# Substitutions in a Nanobody Against a HicA Family Toxin

The target is a bacterial HicA family toxin, the toxin half of a type II toxin-antitoxin system, and the binder is a nanobody. Residues are numbered sequentially along each chain shown.

Target sequence: MTSRQVRRVLAKAGWRVDRQQGSHVMLVRGDGTGLVVVPDHPGDLRPGTVRAILKQAGLTPDEFNRLRRE

Starting nanobody: QVKLEESGGGSVQTGGSLRLTCAASGRTSSIIILGWFRQAPGKEREFVSGIALEFDLTGYADSVKGRFTISRDNAKNTVDLQMNSLKPEDTAIYYCAALVDLDDDDDDDMSYYWGQGTQVTVSS

In silico complex, binder last:
């Protein structure tokens, strides 16, 4: 999955971009809680990186995949 | 590599306070977020609080917002979690966690590094 695809799913889960510095996009929840960092580069993210993002976001792989399909 | 050491855990009564400290060493310039997760018996490890170090941007889980405060000391590469108004449901092993930018030229990926955990027990 690319950075853009992951960020699109996170947006459906209520995460919004707060800022970007270099190759890191910082996301917060709309209510100001949480903190997620997503790398911003053109290639696919490694599976380990995607798992780290899901842990930050409090999403299981099943929840993530369900949102991805919507 | 990044090494994380937690301290400050223990037992307190409901309504009590504890302060956890995490010291990071090694390649600390690669740390993006330094913070805390916890794992209660029979549950998955969950995010508690963290600081995005480049911005001092703090995040908290809903369940601890208003009761816990995270702070850092740049000179010491430490973060502290001040836990006030503790409840029995805060009982867990608390893990310091560092989200690290993997420092290799071919890869932009991130990975978590974990401390060994410190027990926090809140009794009625």
């Amino acid at each position: 999955m690319t950075s853009r695809q992951v960020r699109r799913v996170l947006a459906k889960a209520g995460w919004r971009v707060d800022r970007q510095q270099g190759s890191h996009v910082m996301l917060v929840r709309g209510d100001g809680t949480g903190l997620v960092v997503v790398p911003d580069h053109p290639g696919d993210l490694r599976p380990g990186t995607v798992r780290a993002i899901l842990k930050q976001a409090g999403l299981t792989p099943d929840e993530f995949n369900r949102l991805r399909r919507e | 590599q990044v090494k994380l050491e937690e301290s400050g855990g223990g037992s307190v009564q409901t309504g009590g306070s504890l302060r956890l400290t995490c010291a990071a060493s090694g390649r600390t310039s690669s740390i993006i977020i330094l913070g805390w997760f916890r794992q209660a018996p029979g549950k998955e490890r969950e995010f508690v609080s963290g600081i995005a170090l480049e911005f001092d941007l703090t995040g908290y889980a809903d369940s601890v917002k208003g009761r816990f405060t995270i702070s850092r000391d740049n000179a010491k590469n430490t973060v502290d979690l001040q836990m006030n108004s503790l409840k029995p449901e805060d009982t867990a092993i608390y893990y310091c966690a560092a989200l690290v930018d993997l420092d290799d030229d071919d890869d932009d990926d991130m990975s978590y590094y974990w401390g060994q955990g410190t027990q926090v027990t809140v009794s009625s």

All structures and binding effects described here were computed by models, not measured, and should not be read as experimental findings.

## 1. E54N + D107E

This mutant changed one acidic residue in CDR2 and another in CDR3. Predicted binding was essentially unchanged, so the starting design remained the baseline. In that design, binder E54 rested against target Q21, and D107 made only slight contact with target R46. In the mutant, N54 grazed Q21 and E107 had no steady partner. Neither original contact appeared to carry much of the binding, which may be why weakening both cost so little.

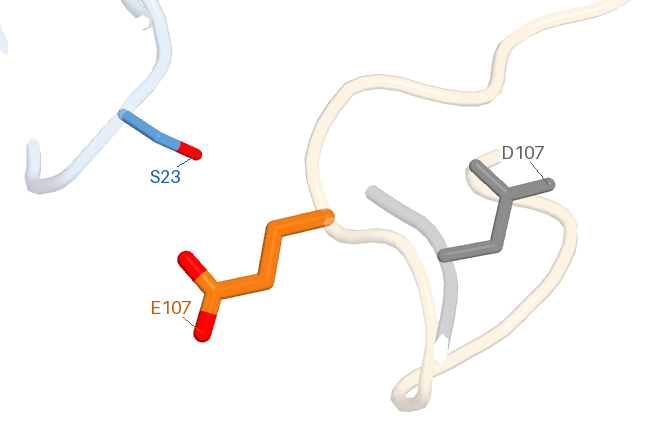
Close-up of D107E near target S23, with the old side chain in gray, the new one in orange and target residues in blue. In every panel, a dashed line is a polar contact in that particular model; a bond that most other predictions lack is treated as absent in the text.

## 2. D107N + D109S

Both substitutions fell in CDR3, and each replaced an acid with an uncharged polar residue. Predicted binding was again about the same, and the baseline stayed as it was. N107 brushed target H41 instead of R46. At the neighboring site, D109 had sat against target T49, whereas S109 formed a hydrogen bond to R46. One polar contact was exchanged for another, a plausible reason for the even result.

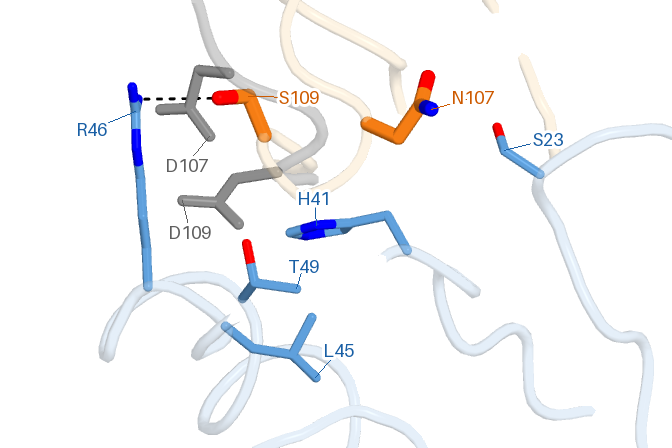
Close-up of D107N and D109S with target residues S23, H41, L45, R46 and T49.

## 3. I32T + A52P

Here one substitution lay in CDR1 and the other in CDR2. The mutant was expected to hurt binding, and the baseline was kept. I32 had nestled against target H24 and V37, while binder A52 had rested on target L35. The mutant's placement was not modelled reliably, so its new contacts cannot be described. Threonine is more polar than isoleucine and probably suits V37 less well, but the pair does not show which substitution did the harm.

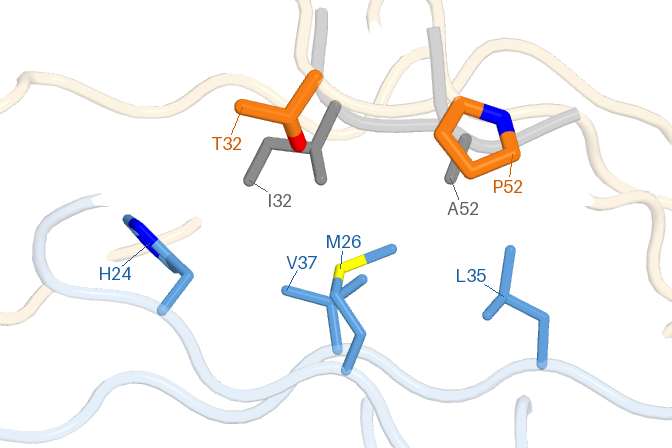
Close-up of I32T and A52P with target residues H24, M26, L35 and V37.

## 4. G59A + L99F

This mutant added a methyl group at the end of CDR2 and exchanged leucine for phenylalanine in CDR3. Predicted binding was reduced, and neither change was kept. G59 had only skimmed target G34 and L35, while L99 had made a firmer hydrophobic contact with target V37. The mutant pose was again unreliable. Phenylalanine is larger than leucine and may have fitted poorly beside V37, though G59A could also have contributed.

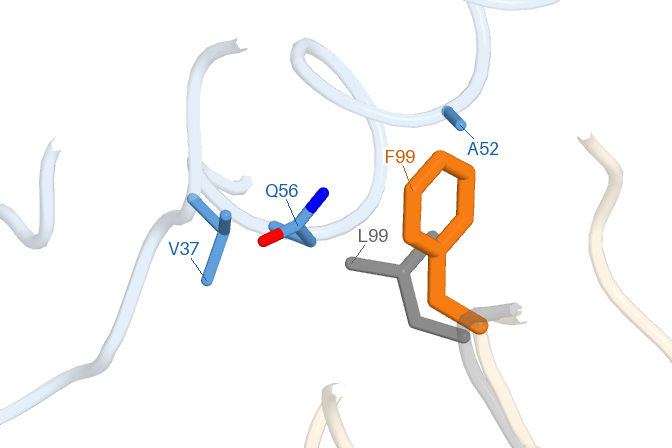
Close-up of L99F with target residues V37, A52 and Q56.

## 5. D101N + D108S

Two more CDR3 acids became neutral polar residues. The change was predicted to make no real difference, so the baseline did not move. D101 had leaned on target H24, a contact that N101 did not keep. D108 had lacked a steady partner, but the backbone of S108 hydrogen-bonded to target T49. Nearby, the unchanged D107 gained a hydrogen bond and close contact with target S23. These polar gains may have offset the loss at H24.

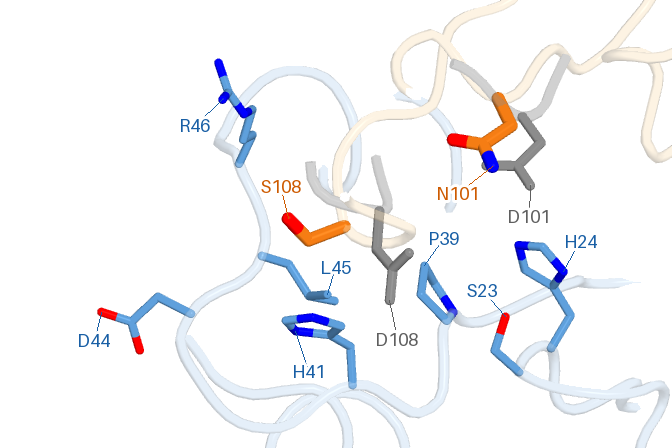
Close-up of D101N and D108S with target residues S23, H24, P39, H41, D44, L45 and R46.

## 6. D103R + Y112F

Both substitutions were in CDR3. Predicted binding was greatly improved, and the mutant became the new baseline, carrying R103 and F112 forward. D103 had made no steady contact, whereas R103 lay against target H41 and hydrogen-bonded to it. Y112 had covered target A52 and Q56; F112 kept both and added K55. The backbone of D109 also gained a hydrogen bond to T49. Phenylalanine lacks tyrosine's polar hydroxyl, which may suit the close packing beside A52. The two effects were not separated.

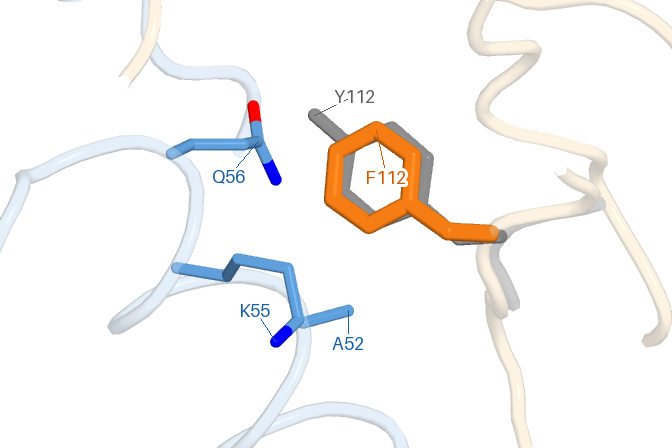
Close-up of Y112F with target residues A52, K55 and Q56.

## 7. G59Q + D101H

This mutant placed a side chain on a bare CDR2 glycine and replaced an acid in CDR3. It was expected to help, and both Q59 and H101 entered the baseline. Q59 settled against target L35, where G59 had only skimmed the surface. D101 had grazed H24, and H101 had no steady contact. Around them, I33 gained target V36 and Q56, while I32 lost H24 and Y60 lost its backbone hydrogen bond with G34. Glutamine's added size, giving cover over L35, is a likely part of the gain.

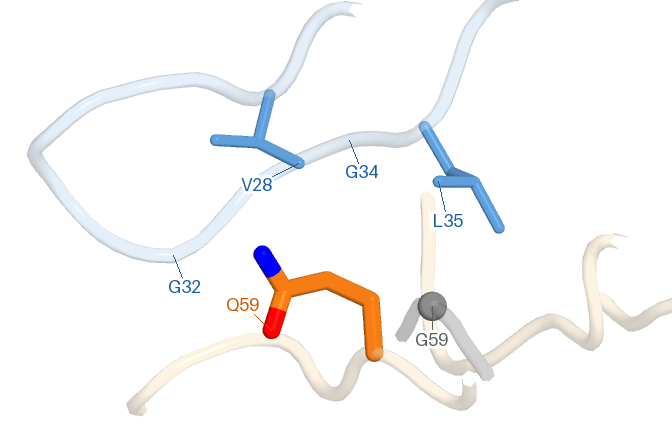
Close-up of G59Q with target residues V28, G32, G34 and L35.

## 8. D109E + F112Y

One substitution lengthened an acid in CDR3; the other restored the tyrosine of the starting design. Predicted binding was much reduced, and the baseline was retained. There, D109 sat against target R46, and F112 covered A52, K55 and Q56. No dependable pose was available for the mutant. The returning hydroxyl at position 112 is a reasonable suspect, in keeping with mutant 6, but this pair alone cannot settle the matter.

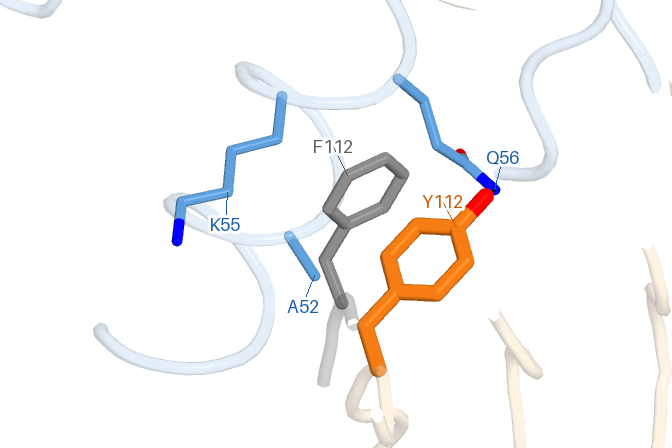
Close-up of F112Y with target residues A52, K55 and Q56.

## 9. D109P + S111R

These CDR3 substitutions put proline at position 109 and arginine at position 111. The mutant was expected to hurt binding badly, and it was not adopted. D109 had rested on target R46, and S111 had lightly touched target A52. The model gave no trustworthy view of the replacements. Arginine is far bulkier than serine and may have crowded the surface near A52, although the proline could be equally to blame.

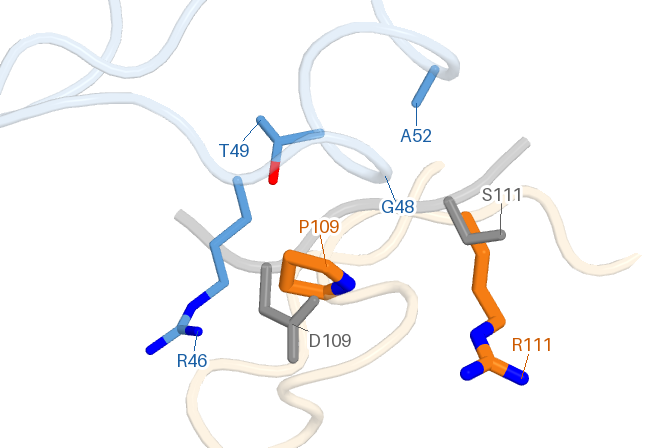
Close-up of D109P and S111R with target residues R46, G48, T49 and A52.

## 10. I32P + D109P

Proline was placed in two loops at once, CDR1 and CDR3. Predicted binding fell sharply, leaving the baseline in place. I32 had supplied hydrophobic contact with target V37, and D109 had lain against R46. The new pose was too uncertain to interpret. Proline's rigid ring restricts the backbone, so either loop may have been pushed out of its favorable shape.

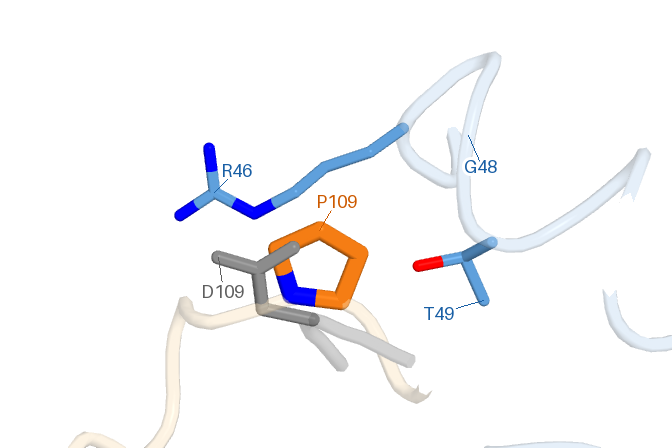
Close-up of D109P with target residues R46, G48 and T49.

## 11. I33V + E54K

This mutant trimmed a hydrophobic residue in CDR1 and reversed a charge in CDR2. Predicted binding was much reduced, and the baseline was unchanged. I33 had touched target L35, V36, V37 and Q56; V33 kept only L35. E54 had hydrogen-bonded to H24 and lain against it, whereas K54 merely grazed Q21. Q59 also lost L35, although I32 regained H24. Valine is smaller than isoleucine, which probably explains some of the lost cover, but the share due to E54K is unknown.

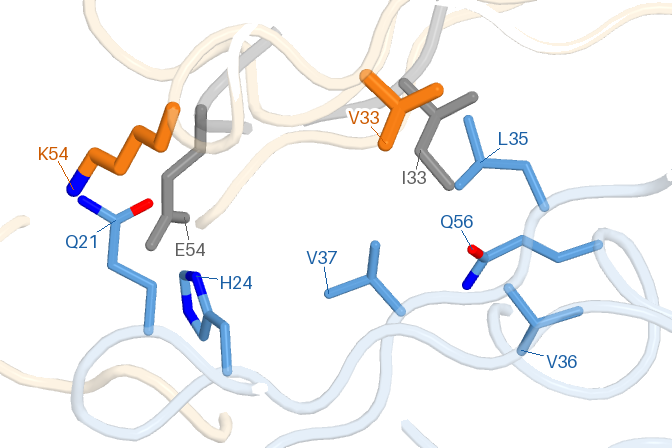
Close-up of I33V and E54K with target residues Q21, H24, L35, V36, V37 and Q56.

## 12. L99S + F112L

Both substitutions altered hydrophobic residues in CDR3. The result was a large predicted loss, and neither was carried forward. L99 had sat against target A52, close to F112, which spanned A52, K55 and Q56. The mutant's own contacts could not be modelled with confidence. Each replacement is smaller than the original, so reduced hydrophobic cover is a likely cause.

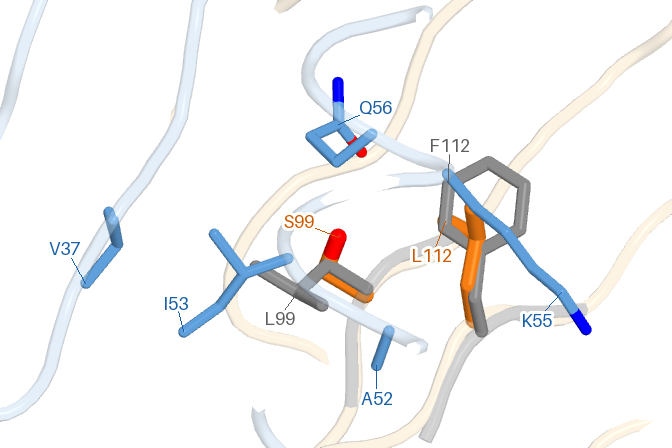
Close-up of L99S and F112L with target residues V37, A52, I53, K55 and Q56.

## 13. D106W + D109Q

Two CDR3 acids were replaced, one by a large aromatic residue and one by a neutral amide. Predicted binding was about the same, and the baseline held. D106 had formed a salt bridge with target R46, while W106 only brushed H41 and P42. Q109 stayed against R46. D107 formed a new salt bridge with R46, and D108 traded its contacts with H41 and T49 for a hydrogen bond to H24. The acid at D107 may have compensated for the one lost at 106.

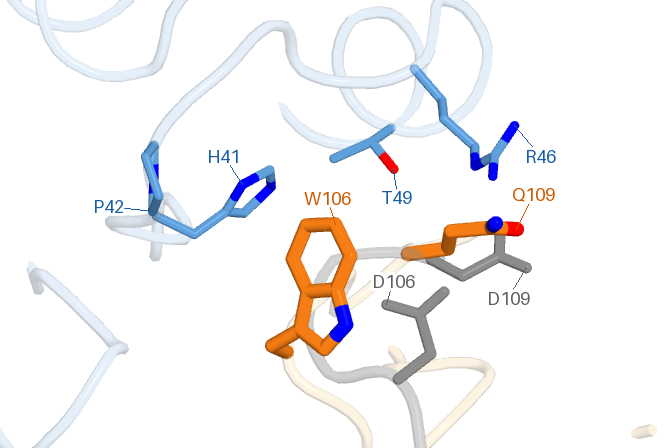
Close-up of D106W and D109Q with target residues H41, P42, R46 and T49.

## 14. E54L + L57E

In CDR2, an acid became leucine and a leucine became an acid. Predicted binding was far worse, so the baseline was kept. E54 had hydrogen-bonded to target H24, and L57 had covered target R19 and M26. No reliable mutant pose was obtained. A charged glutamate is a poor match for the greasy side chain of M26, which may account for part of the loss; E54L may account for the rest.

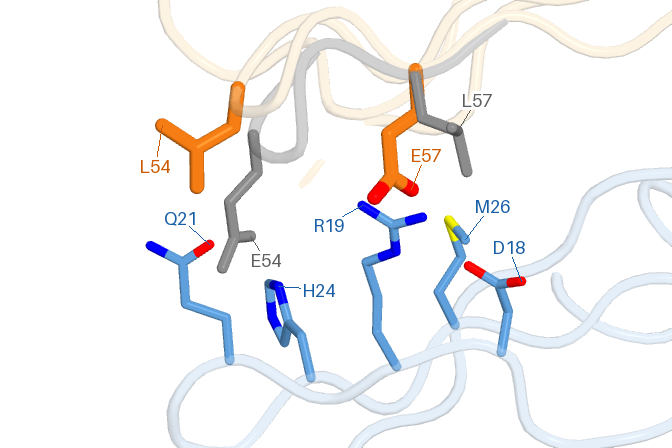
Close-up of E54L and L57E with target residues D18, R19, Q21, H24 and M26.

## 15. L57V + D109E

This mutant shortened a hydrophobic CDR2 residue and lengthened an acid in CDR3. Predicted binding was improved, and V57 and E109 joined the baseline. V57 kept the contacts with target R19 and M26. E109 stayed against R46 and added a salt bridge to it, a pairing of opposite charges that may explain some of the gain. I32 also regained H24, and Q59 reached G32. Because D109E was acceptable here, F112Y looks the likelier culprit in mutant 8.

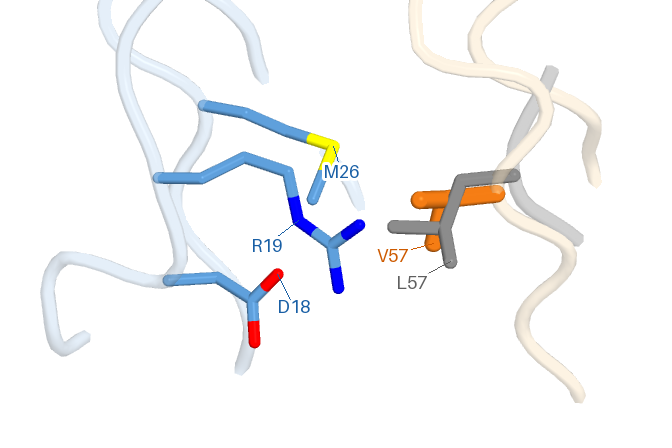
Close-up of L57V with target residues D18, R19 and M26.

## 16. I51L + V57T

Both substitutions were conservative in size and lay in CDR2. Predicted binding was unchanged, and the baseline stayed put. L51 touched target L35 as lightly as I51 had. T57 remained against M26 and replaced its packing on R19 with a hydrogen bond. Threonine is close to valine in size but more polar, so the exchange may simply have balanced out.

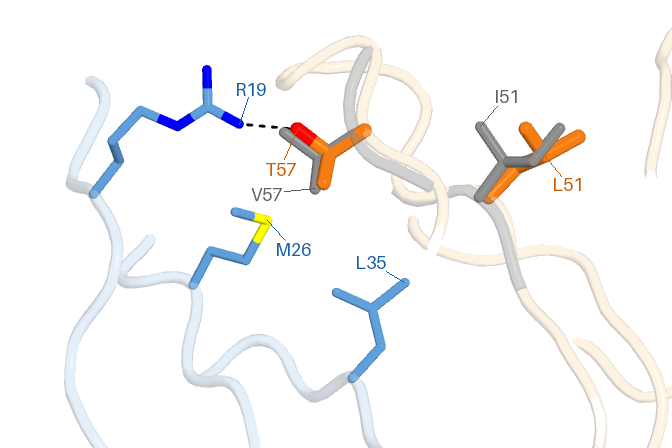
Close-up of I51L and V57T with target residues R19, M26 and L35.

## The final design

The best design was the mutant from trial 15, which carried L57V, G59Q, D101H, D103R, D109E and Y112F. Its predicted binding was far better than that of the starting nanobody.

Final nanobody: QVKLEESGGGSVQTGGSLRLTCAASGRTSSIIILGWFRQAPGKEREFVSGIALEFDVTQYADSVKGRFTISRDNAKNTVDLQMNSLKPEDTAIYYCAALVHLRDDDDDEMSFYWGQGTQVTVSS

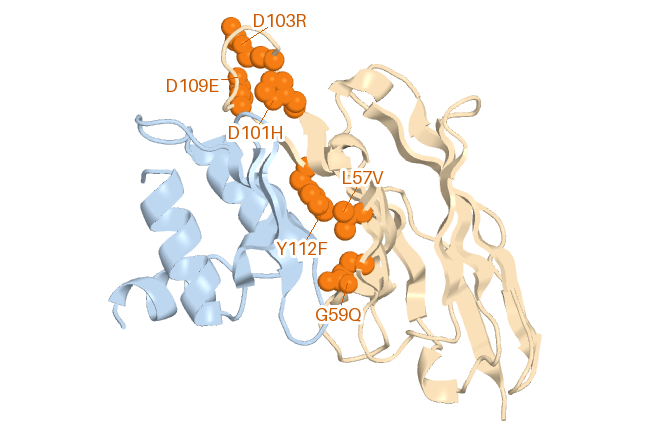
The whole final complex, with the target in pale blue, the binder in pale orange and the side chains that differ from the start as orange spheres.

## What this target wants from a binder

The predictions favor hydrophobic cover over target L35, V36 and V37, supplied by isoleucine at binder positions 32 and 33. Threonine or proline at 32 and valine at 33 all appeared in weakened pairs. Glutamine at 59 extends this cover across L35.

Beside target A52, K55 and Q56, the models favor phenylalanine at 112 and leucine at 99. Tyrosine or leucine at 112, and serine or phenylalanine at 99, came with losses, though always alongside another change.

Near target R46, an acid at 109 is favored, with glutamate in the best design. Serine and glutamine were tolerated there, but proline is best avoided: both mutants containing it were far worse. An acid at 106 also pairs with R46, though D107 seemed able to stand in for it.

In CDR2, position 57 suits a compact residue such as valine against target R19 and M26; threonine was tolerated, and glutamate is a doubtful choice. Glutamate at 54 is favored for its hydrogen bond to H24. Asparagine was harmless there in the starting design, but lysine and leucine later appeared in losing pairs.

The value of H101 and R103 remains unclear. Each arrived with a partner, and neither holds a notable contact in the final model.